Engineer: The surface our nanobody covers is a mostly helical face of MprA, a response regulator from Calidithermus, where charged side chains surround a small hydrophobic patch.

The target sequence is: MALILVVDDEASIRSFLRRTLSLYGHEVMVGETGLQAVEITAERCPDLMILDYNLPGLDGLEVLEAVARRCPSHKVLMLTGREDHEVEDRAVALGVGAFVQKPIDLNRLIALVDALLESP

The starting nanobody, numbered sequentially along its chain, is: QVQLQESGGGLVEAGGSLRLSCLGSGLDPSFHVMGWFRQAPGKEREFVASIIWDNGITNYADSVKGRFTISRDNAKNTVYLQMSSLKPEDTAVYYCAGFRRHGPSVWGQGTQVTVSS

In silico complex, binder last:
Amino acid sequence: MALILVVDDEASIRSFLRRTLSLYGHEVMVGETGLQAVEITAERCPDLMILDYNLPGLDGLEVLEAVARRCPSHKVLMLTGREDHEVEDRAVALGVGAFVQKPIDLNRLIALVDALLESP
Amino acid sequence: QVQLQESGGGLVEAGGSLRLSCLGSGLDPSFHVMGWFRQAPGKEREFVASIIWDNGITNYADSVKGRFTISRDNAKNTVYLQMSSLKPEDTAVYYCAGFRRHGPSVWGQGTQVTVSS
């Protein structure tokens, strides 16, 4: 089981993901903003970060770089609101391992979480 | 105008090696991430490898981990992709890309890599 950080400014998404991932046996931390994500990872490196692209303050790409500096072994799954190949190219180049488009398909999310956590 | 120019592509036998180079005419140190992507005929372009400019952290697609190495030479403003243990599935046009924190990404025209069995 893994330590997962969920970063999203929508309380319903944070609550949904915290409950769901905890039921799958993971320890879950939550953040509302990119700055909170950076602060949380300064204290504990997650095994996986589930990161919303559209965050207040630091955007998701800025968060990716800051967290990668501190936590080089973590995996990233990005939540997106729409398809954007330019954003996806930039995100993958910054180390994002998977994408899930909102609204979140739970079965797809869990499958990708498992795949990322099994990857070396 | 900022331009990226790939070189080093060609025909190679399976198991062989190639080194791709990406030279940036007017390359700006403000590039945040430099990387390689590839596109085989009839397929979507896919990520291969990247290097983050500030800290040197590299990322690789799972399909190339352990076989390809990305690196940079600051003195020559050049990014390299060392490819080893090449497979026919690596056959594609390889593109160099530069990503800035602000503004559009910059892409080269591509260099063909063909791996024969």

Analyst: Every structure and every effect on binding here is computed by a predictive model, not measured. Each step is compared with the template, meaning the best design so far.

Engineer: How does the variant with tyrosine in place of Ser50 fare against the template?

Analyst: It is predicted to fare far worse. Ser50, in CDR2, sits against the target's Ala93 and hydrogen-bonds to its backbone. With tyrosine, the model finds no convincing way to dock the binder, which suggests there is too little room for a ring.

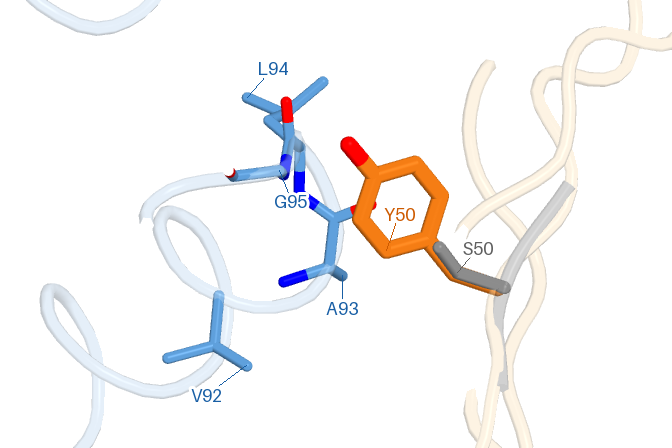
Tyrosine in place of Ser50, overlaid on the template's pose near target Val92 to Gly95, with the old side chain gray, the new one orange and the target blue. Each close-up shows one of several predicted models, with close polar atoms joined by dashes; the text goes by what most predictions agree on, which may be fewer bonds.

Engineer: With tyrosine in place of Arg100, would binding suffer?

Analyst: No, it is expected to hold steady, and the template stays. This CDR3 arginine hydrogen-bonds to the target's Arg90 through its backbone, so its side chain may matter little. Tyrosine only grazes Arg90, and the binder's His32 leaves target Leu94, at no evident cost.

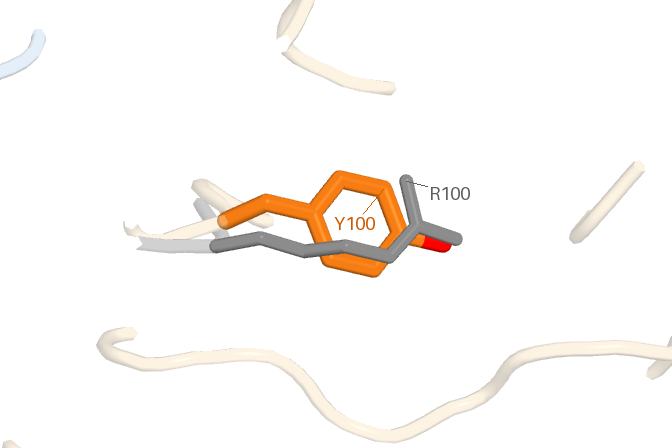
Tyrosine in place of Arg100, with no target residue near enough to draw.

Engineer: How would binding shift with phenylalanine in place of Ser50, glutamine in place of Arg100 and isoleucine in place of Ser105?

Analyst: It is predicted to weaken sharply, and no reliable pose emerges. Position 50 again receives a ring, while CDR3 loses the Ser105 hydroxyl that bonds to the target's Glu86. Either could hurt, and this step cannot apportion the blame.

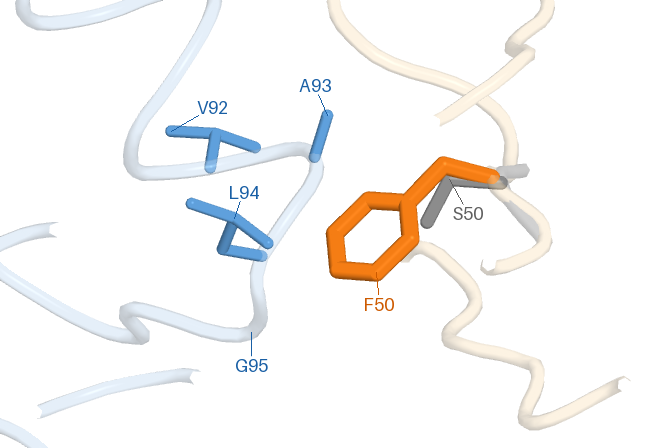
Phenylalanine in place of Ser50, overlaid on the template's pose near target Val92 to Gly95.

Engineer: How does the binder fare with asparagine in place of His32, leucine in place of Trp53 and phenylalanine in place of Ile57?

Analyst: Better, by prediction, so this becomes the template. In CDR1, Asn32 keeps histidine's hydrogen bond to the target's Glu65 and rests against that residue instead of Leu94. In CDR2, position 53 makes no lasting contact either way. Ile57 only brushes the target's Ala68 and Arg69, whereas Phe57 lies against both and Pro72. A broad ring plausibly suits that surface, though the gain belongs to the substitutions together.

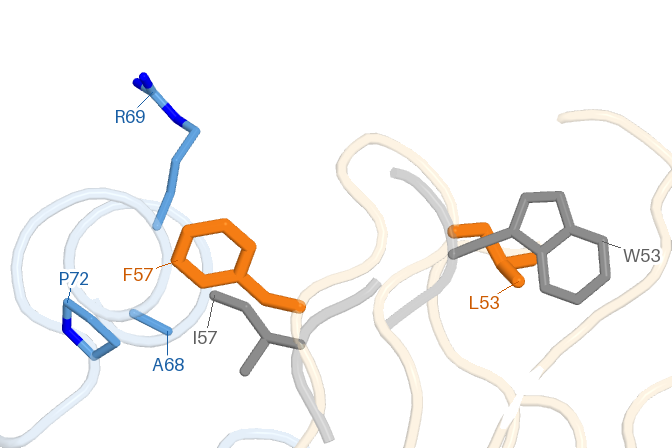
Phenylalanine in place of Ile57 and leucine in place of Trp53, with target Ala68, Arg69 and Pro72.

Engineer: Would histidine in place of Asn59 hurt binding?

Analyst: No, predicted binding stays about level, and the template keeps asparagine. Asn59, in CDR2, hydrogen-bonds to the backbone of target Ala93. Histidine leans on the target's Leu94 and Gly95 instead, while the binder's Phe57 slips off Ala68 and Arg69. The gains and losses seem to cancel.

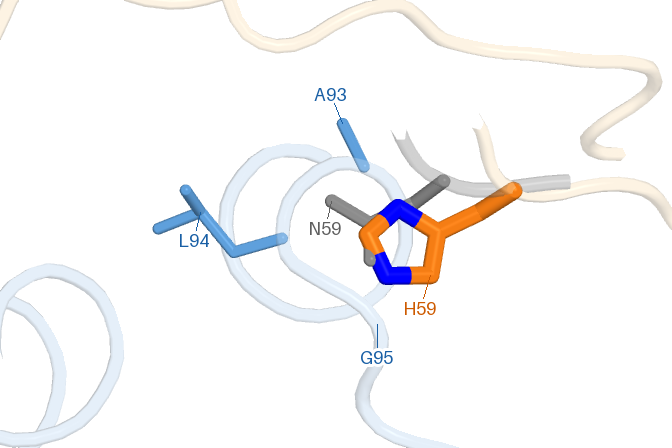
Histidine in place of Asn59, with target Ala93, Leu94 and Gly95.

Engineer: What shift would aspartate in place of Gly56 bring?

Analyst: Binding would probably strengthen in the model, and Asp56 joins the template. Neither residue at this CDR2 position holds a contact with the target, but the neighboring Asn55 now settles against target Arg69. Aspartate might restrain the loop or complement that arginine's charge; the contacts do not settle why.

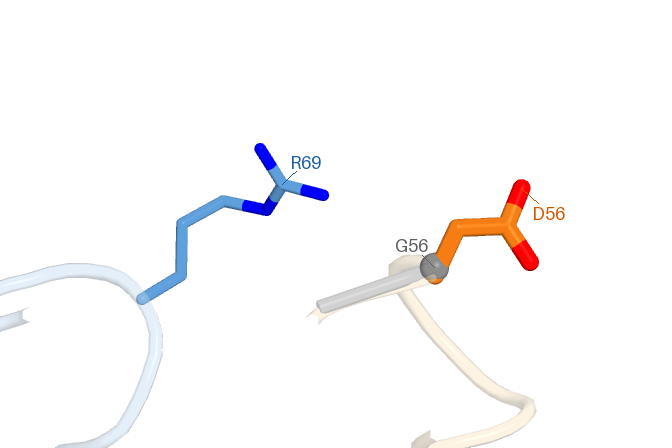
Aspartate in place of Gly56, with target Arg69.

Engineer: How does methionine in place of Ser50 compare with the template?

Analyst: Far worse in the prediction, with no trustworthy docked arrangement. Methionine is flexible, but it is longer than serine and cannot replace its hydrogen bond to the backbone of target Ala93. The difficulty apparently extends beyond rigid rings.

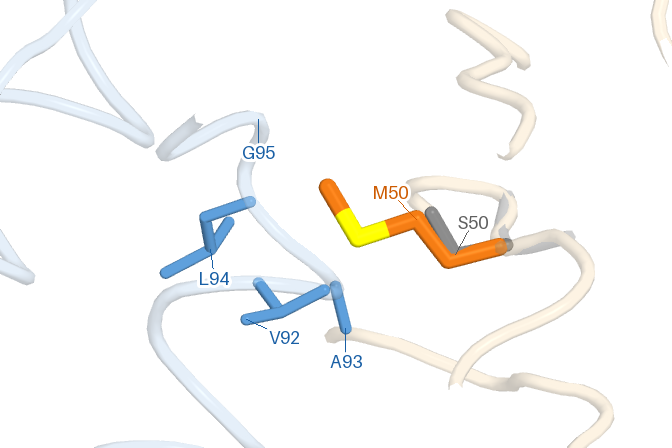
Methionine in place of Ser50, overlaid on the template's pose near target Val92 to Gly95.

Engineer: If we put threonine in place of Ile52, would binding suffer?

Analyst: Yes, it is predicted to suffer. Ile52, in CDR2, makes a hydrophobic contact with the target's Leu94 that the smaller, more polar threonine does not maintain. The binder's Asn55 and Phe57 also lose their packing on target Arg69, as does Asn32 on Glu65, so isoleucine may help seat its neighbors.

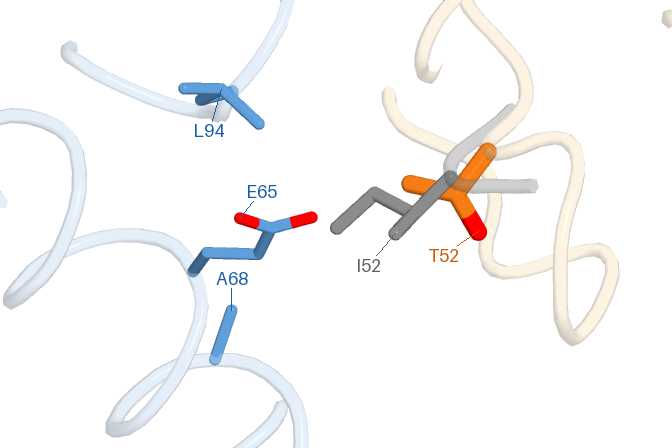
Threonine in place of Ile52, with target Glu65, Ala68 and Leu94.

Engineer: How would binding respond to leucine in place of Phe99?

Analyst: It is expected to weaken greatly. Phe99, in CDR3, spreads across the target's Asp89, Arg90 and Ala93. With leucine, the binder adopts a different pose, in which this residue meets target Val92 instead. The ring may help fix the binder's orientation.

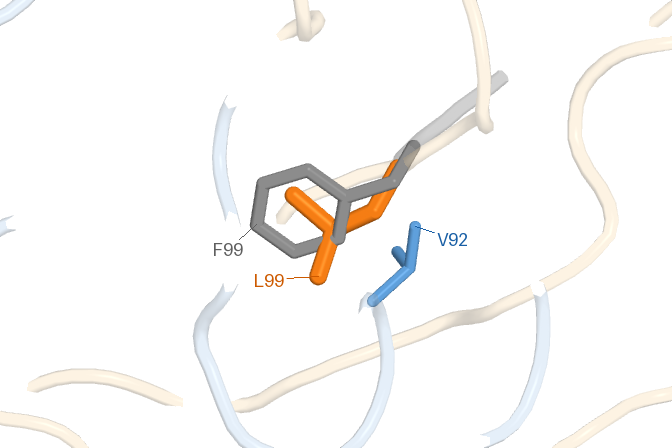
Leucine in place of Phe99 beside target Val92, with the template overlaid on the variant's pose.

Engineer: How does aspartate in place of Phe57 fare?

Analyst: It is predicted to fare much worse. The ring's contacts with target Ala68, Arg69 and Pro72 vanish, and aspartate forms no stable pairing, even with that arginine nearby. The binder's Asn32 also stops packing against target Glu65. This spot seems to reward nonpolar area over charge.

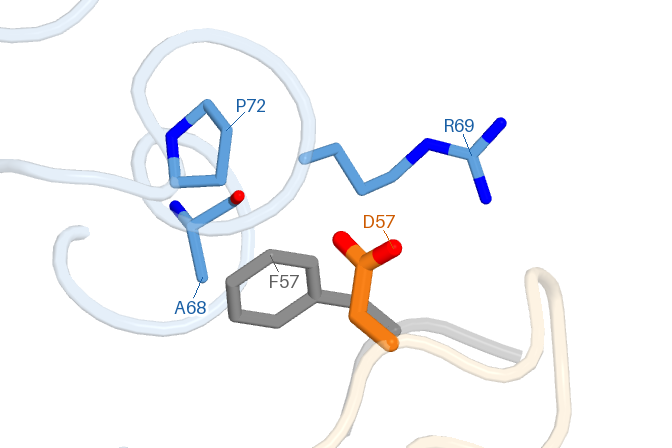
Aspartate in place of Phe57, with target Ala68, Arg69 and Pro72.

Engineer: Would binding suffer with leucine in place of Phe57, asparagine in place of Arg101 and arginine in place of Ser105?

Analyst: Yes, the model expects it to suffer badly. Leu57 retains only target Pro72. In CDR3, Asn101 hydrogen-bonds to target Arg90 but gives up arginine's salt bridge with Glu65, and Arg105 rests on target Glu86 without the former hydrogen bond. The binder's Asp54 gains a salt bridge to Arg69, but its Ile52 and Trp107 lose hold of Leu94 and Asp89. No single substitution can be blamed.

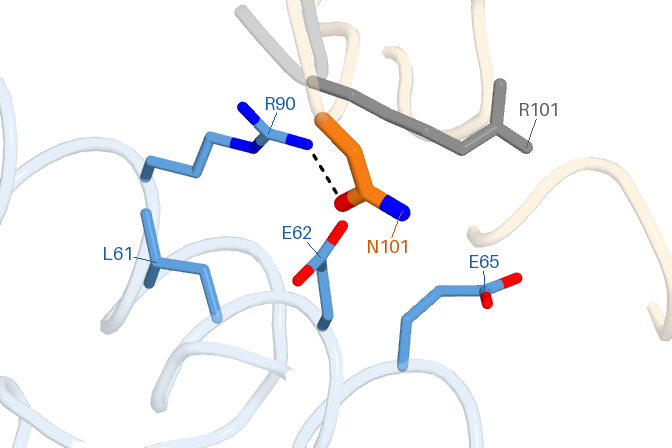
Asparagine in place of Arg101, with target Leu61, Glu62, Glu65 and Arg90.

Engineer: And how would binding shift with just tryptophan in place of Arg101?

Analyst: It would likely weaken severely in the model. Tryptophan lies against the target's Glu62 and Glu65, but the salt bridge to Glu65 and the backbone hydrogen bond to Arg90 are gone. The binder's Phe57 also leaves target Ala68 and Arg69. Bulk appears to be a poor replacement for positive charge beside these glutamates.

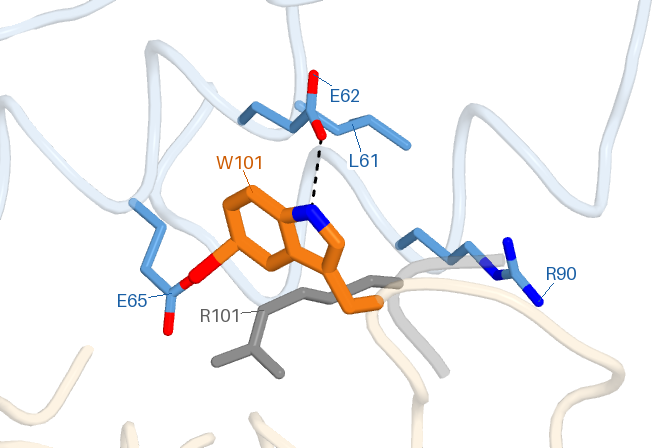
Tryptophan in place of Arg101, with target Leu61, Glu62, Glu65 and Arg90.

Engineer: How does tyrosine in place of Phe57 measure up?

Analyst: It is predicted to fare about equally, so phenylalanine stays. Tyrosine covers the same target residues, Ala68, Arg69 and Pro72, and adds a hydrogen bond to the Pro72 backbone. The binder's Phe37 also reaches target Val92. Neither addition brings a clear benefit, suggesting that the shared ring does the work.

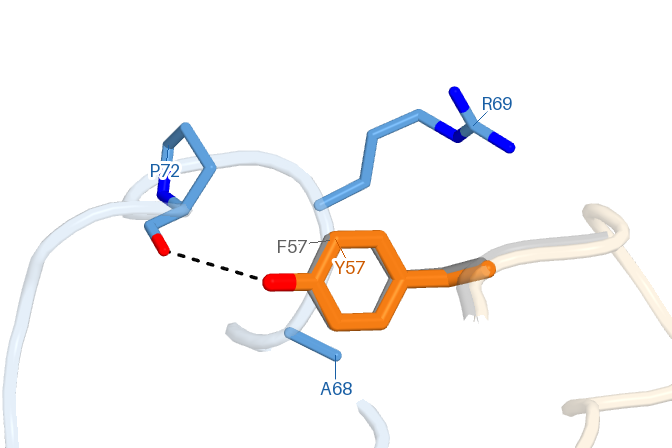
Tyrosine in place of Phe57, with target Ala68, Arg69 and Pro72.

Engineer: Would serine in place of Asp54 cost us binding?

Analyst: No, predicted binding actually improves, and Ser54 enters the template. Asp54, in CDR2, holds a negative charge close to the target's Glu65, whereas neutral serine just skims it. Relief of that repulsion is the likely reason, even though the binder's Asn55 no longer packs against target Arg69.

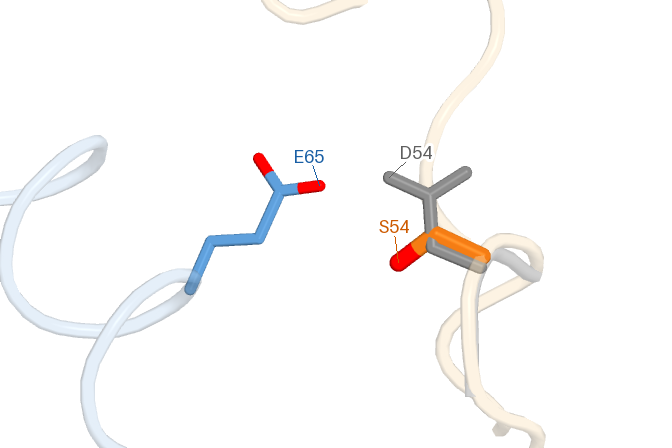
Serine in place of Asp54, with target Glu65.

Engineer: Which way would binding move with alanine in place of Ile52?

Analyst: It is expected to drop steeply. Alanine falls short of the target's Leu94, the binder's Asn55 loses a backbone hydrogen bond to target Arg69, and Phe57 lifts off Ala68 and Arg69. As with threonine, shrinking this side chain seems to unsettle the surrounding loop.

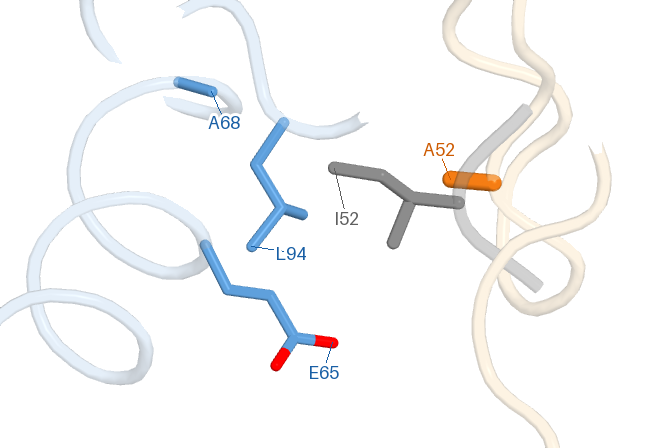
Alanine in place of Ile52, with target Glu65, Ala68 and Leu94.

Engineer: How does the binder fare with isoleucine in place of Ser50, threonine in place of Asn59 and tryptophan in place of Gly103?

Analyst: Far worse, according to the model, which cannot place it with confidence. Both CDR2 side chains that hydrogen-bond to the backbone of target Ala93 are replaced, and a large ring arrives where CDR3's Gly103 just grazes target Arg90. Crowding at position 50 would fit the earlier steps, but it is not isolated here.

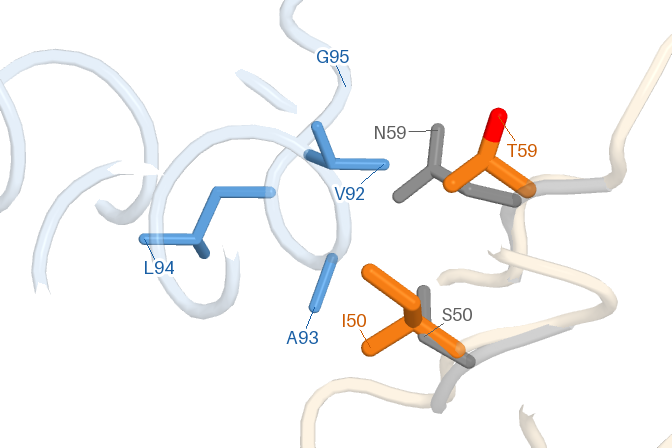
Threonine in place of Asn59 and isoleucine in place of Ser50, overlaid on the template's pose near target Val92 to Gly95.

Engineer: With isoleucine in place of Phe99, would binding suffer?

Analyst: Yes, the predicted loss is large. Isoleucine keeps the target's Arg90 but misses Asp89 and Ala93, and the binder's Asn55 and Phe57 both let go of target Arg69. A branched hydrophobic side chain apparently cannot span what the flat ring does.

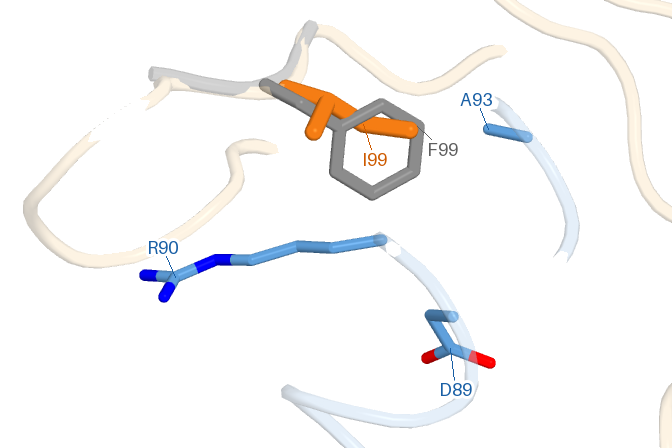
Isoleucine in place of Phe99, with target Asp89, Arg90 and Ala93.

Engineer: How would binding shift with leucine in place of Phe99, now that the template carries Ser54?

Analyst: It is predicted to weaken, though by less than on the earlier template. This time leucine stays against target Arg90, but it too loses Asp89 and Ala93, which again points to the ring's breadth.

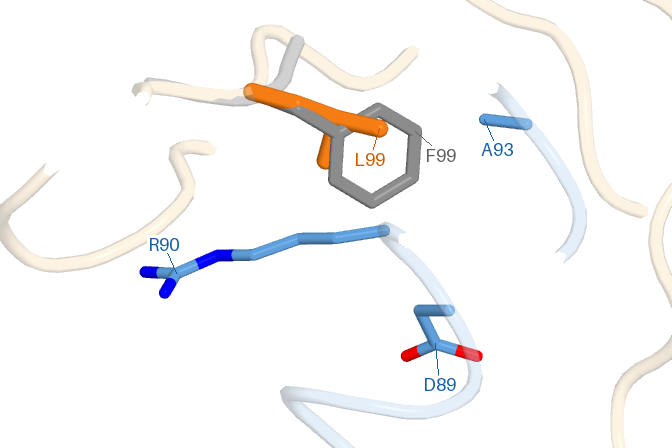
Leucine in place of Phe99, with target Asp89, Arg90 and Ala93.

Engineer: How does the variant with threonine in place of Asn32, methionine in place of Phe57 and leucine in place of Pro104 fare?

Analyst: It is predicted to fare far worse, with no dependable pose. It gives up the amide that bonds to target Glu65, the ring over Ala68, Arg69 and Pro72, and a CDR3 proline that brushes Glu86 and may stiffen its loop. Their separate effects are unknown.

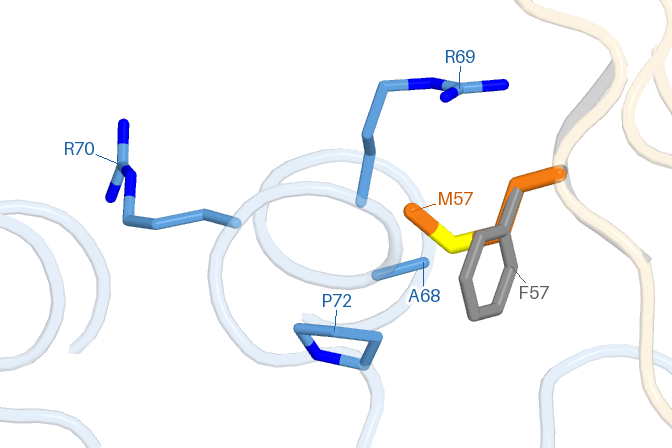
Methionine in place of Phe57, overlaid on the template's pose near target Ala68, Arg69, Arg70 and Pro72.

Engineer: Which design comes out best overall?

Analyst: The template carrying Asn32, Leu53, Ser54, Asp56 and Phe57. It is predicted to bind far better than the starting nanobody, with a confidently modelled interface.

Its sequence is: QVQLQESGGGLVEAGGSLRLSCLGSGLDPSFNVMGWFRQAPGKEREFVASIILSNDFTNYADSVKGRFTISRDNAKNTVYLQMSSLKPEDTAVYYCAGFRRHGPSVWGQGTQVTVSS

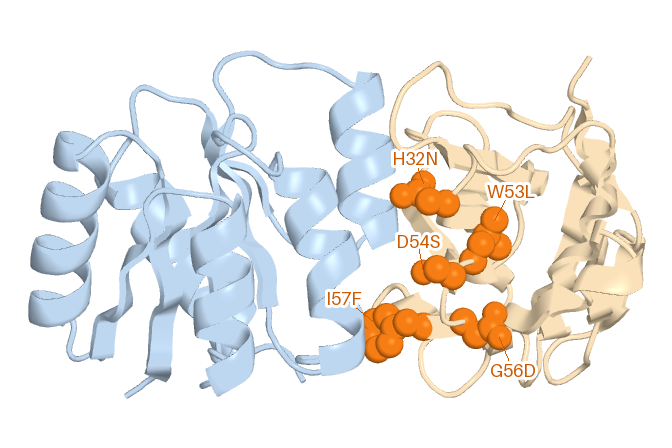
The final complex, with the target pale blue, the binder pale orange and the side chains that differ from the start as orange spheres.

Engineer: So what does this target want from a binder?

Analyst: The predictions favor close complementarity around the target's Ala93 and Leu94: small, polar Ser50 bonding to the backbone, and hydrophobic Ile52 long enough to reach the leucine. They also favor aromatic rings on either side, with Phe99 across target Asp89, Arg90 and Ala93, and phenylalanine or tyrosine at position 57 over Ala68, Arg69 and Pro72.

Around the target's Glu65, they favor positive Arg101, a hydrogen-bonding residue such as Asn32, and a neutral one at position 54. Asp56 helps without a direct contact, while positions 59 and 100 each tolerate an alternative. Ser105 bonds to target Glu86, and the framework contributes too, with Phe37, Arg45 and Trp107 meeting target Asp89 and Phe47 covering Val92 and Ala93, though none of these is varied alone.

The predictions argue against enlarging Ser50, shrinking Ile52, giving up either ring, trading Arg101's charge for bulk, or placing negative charge beside the target's Glu65.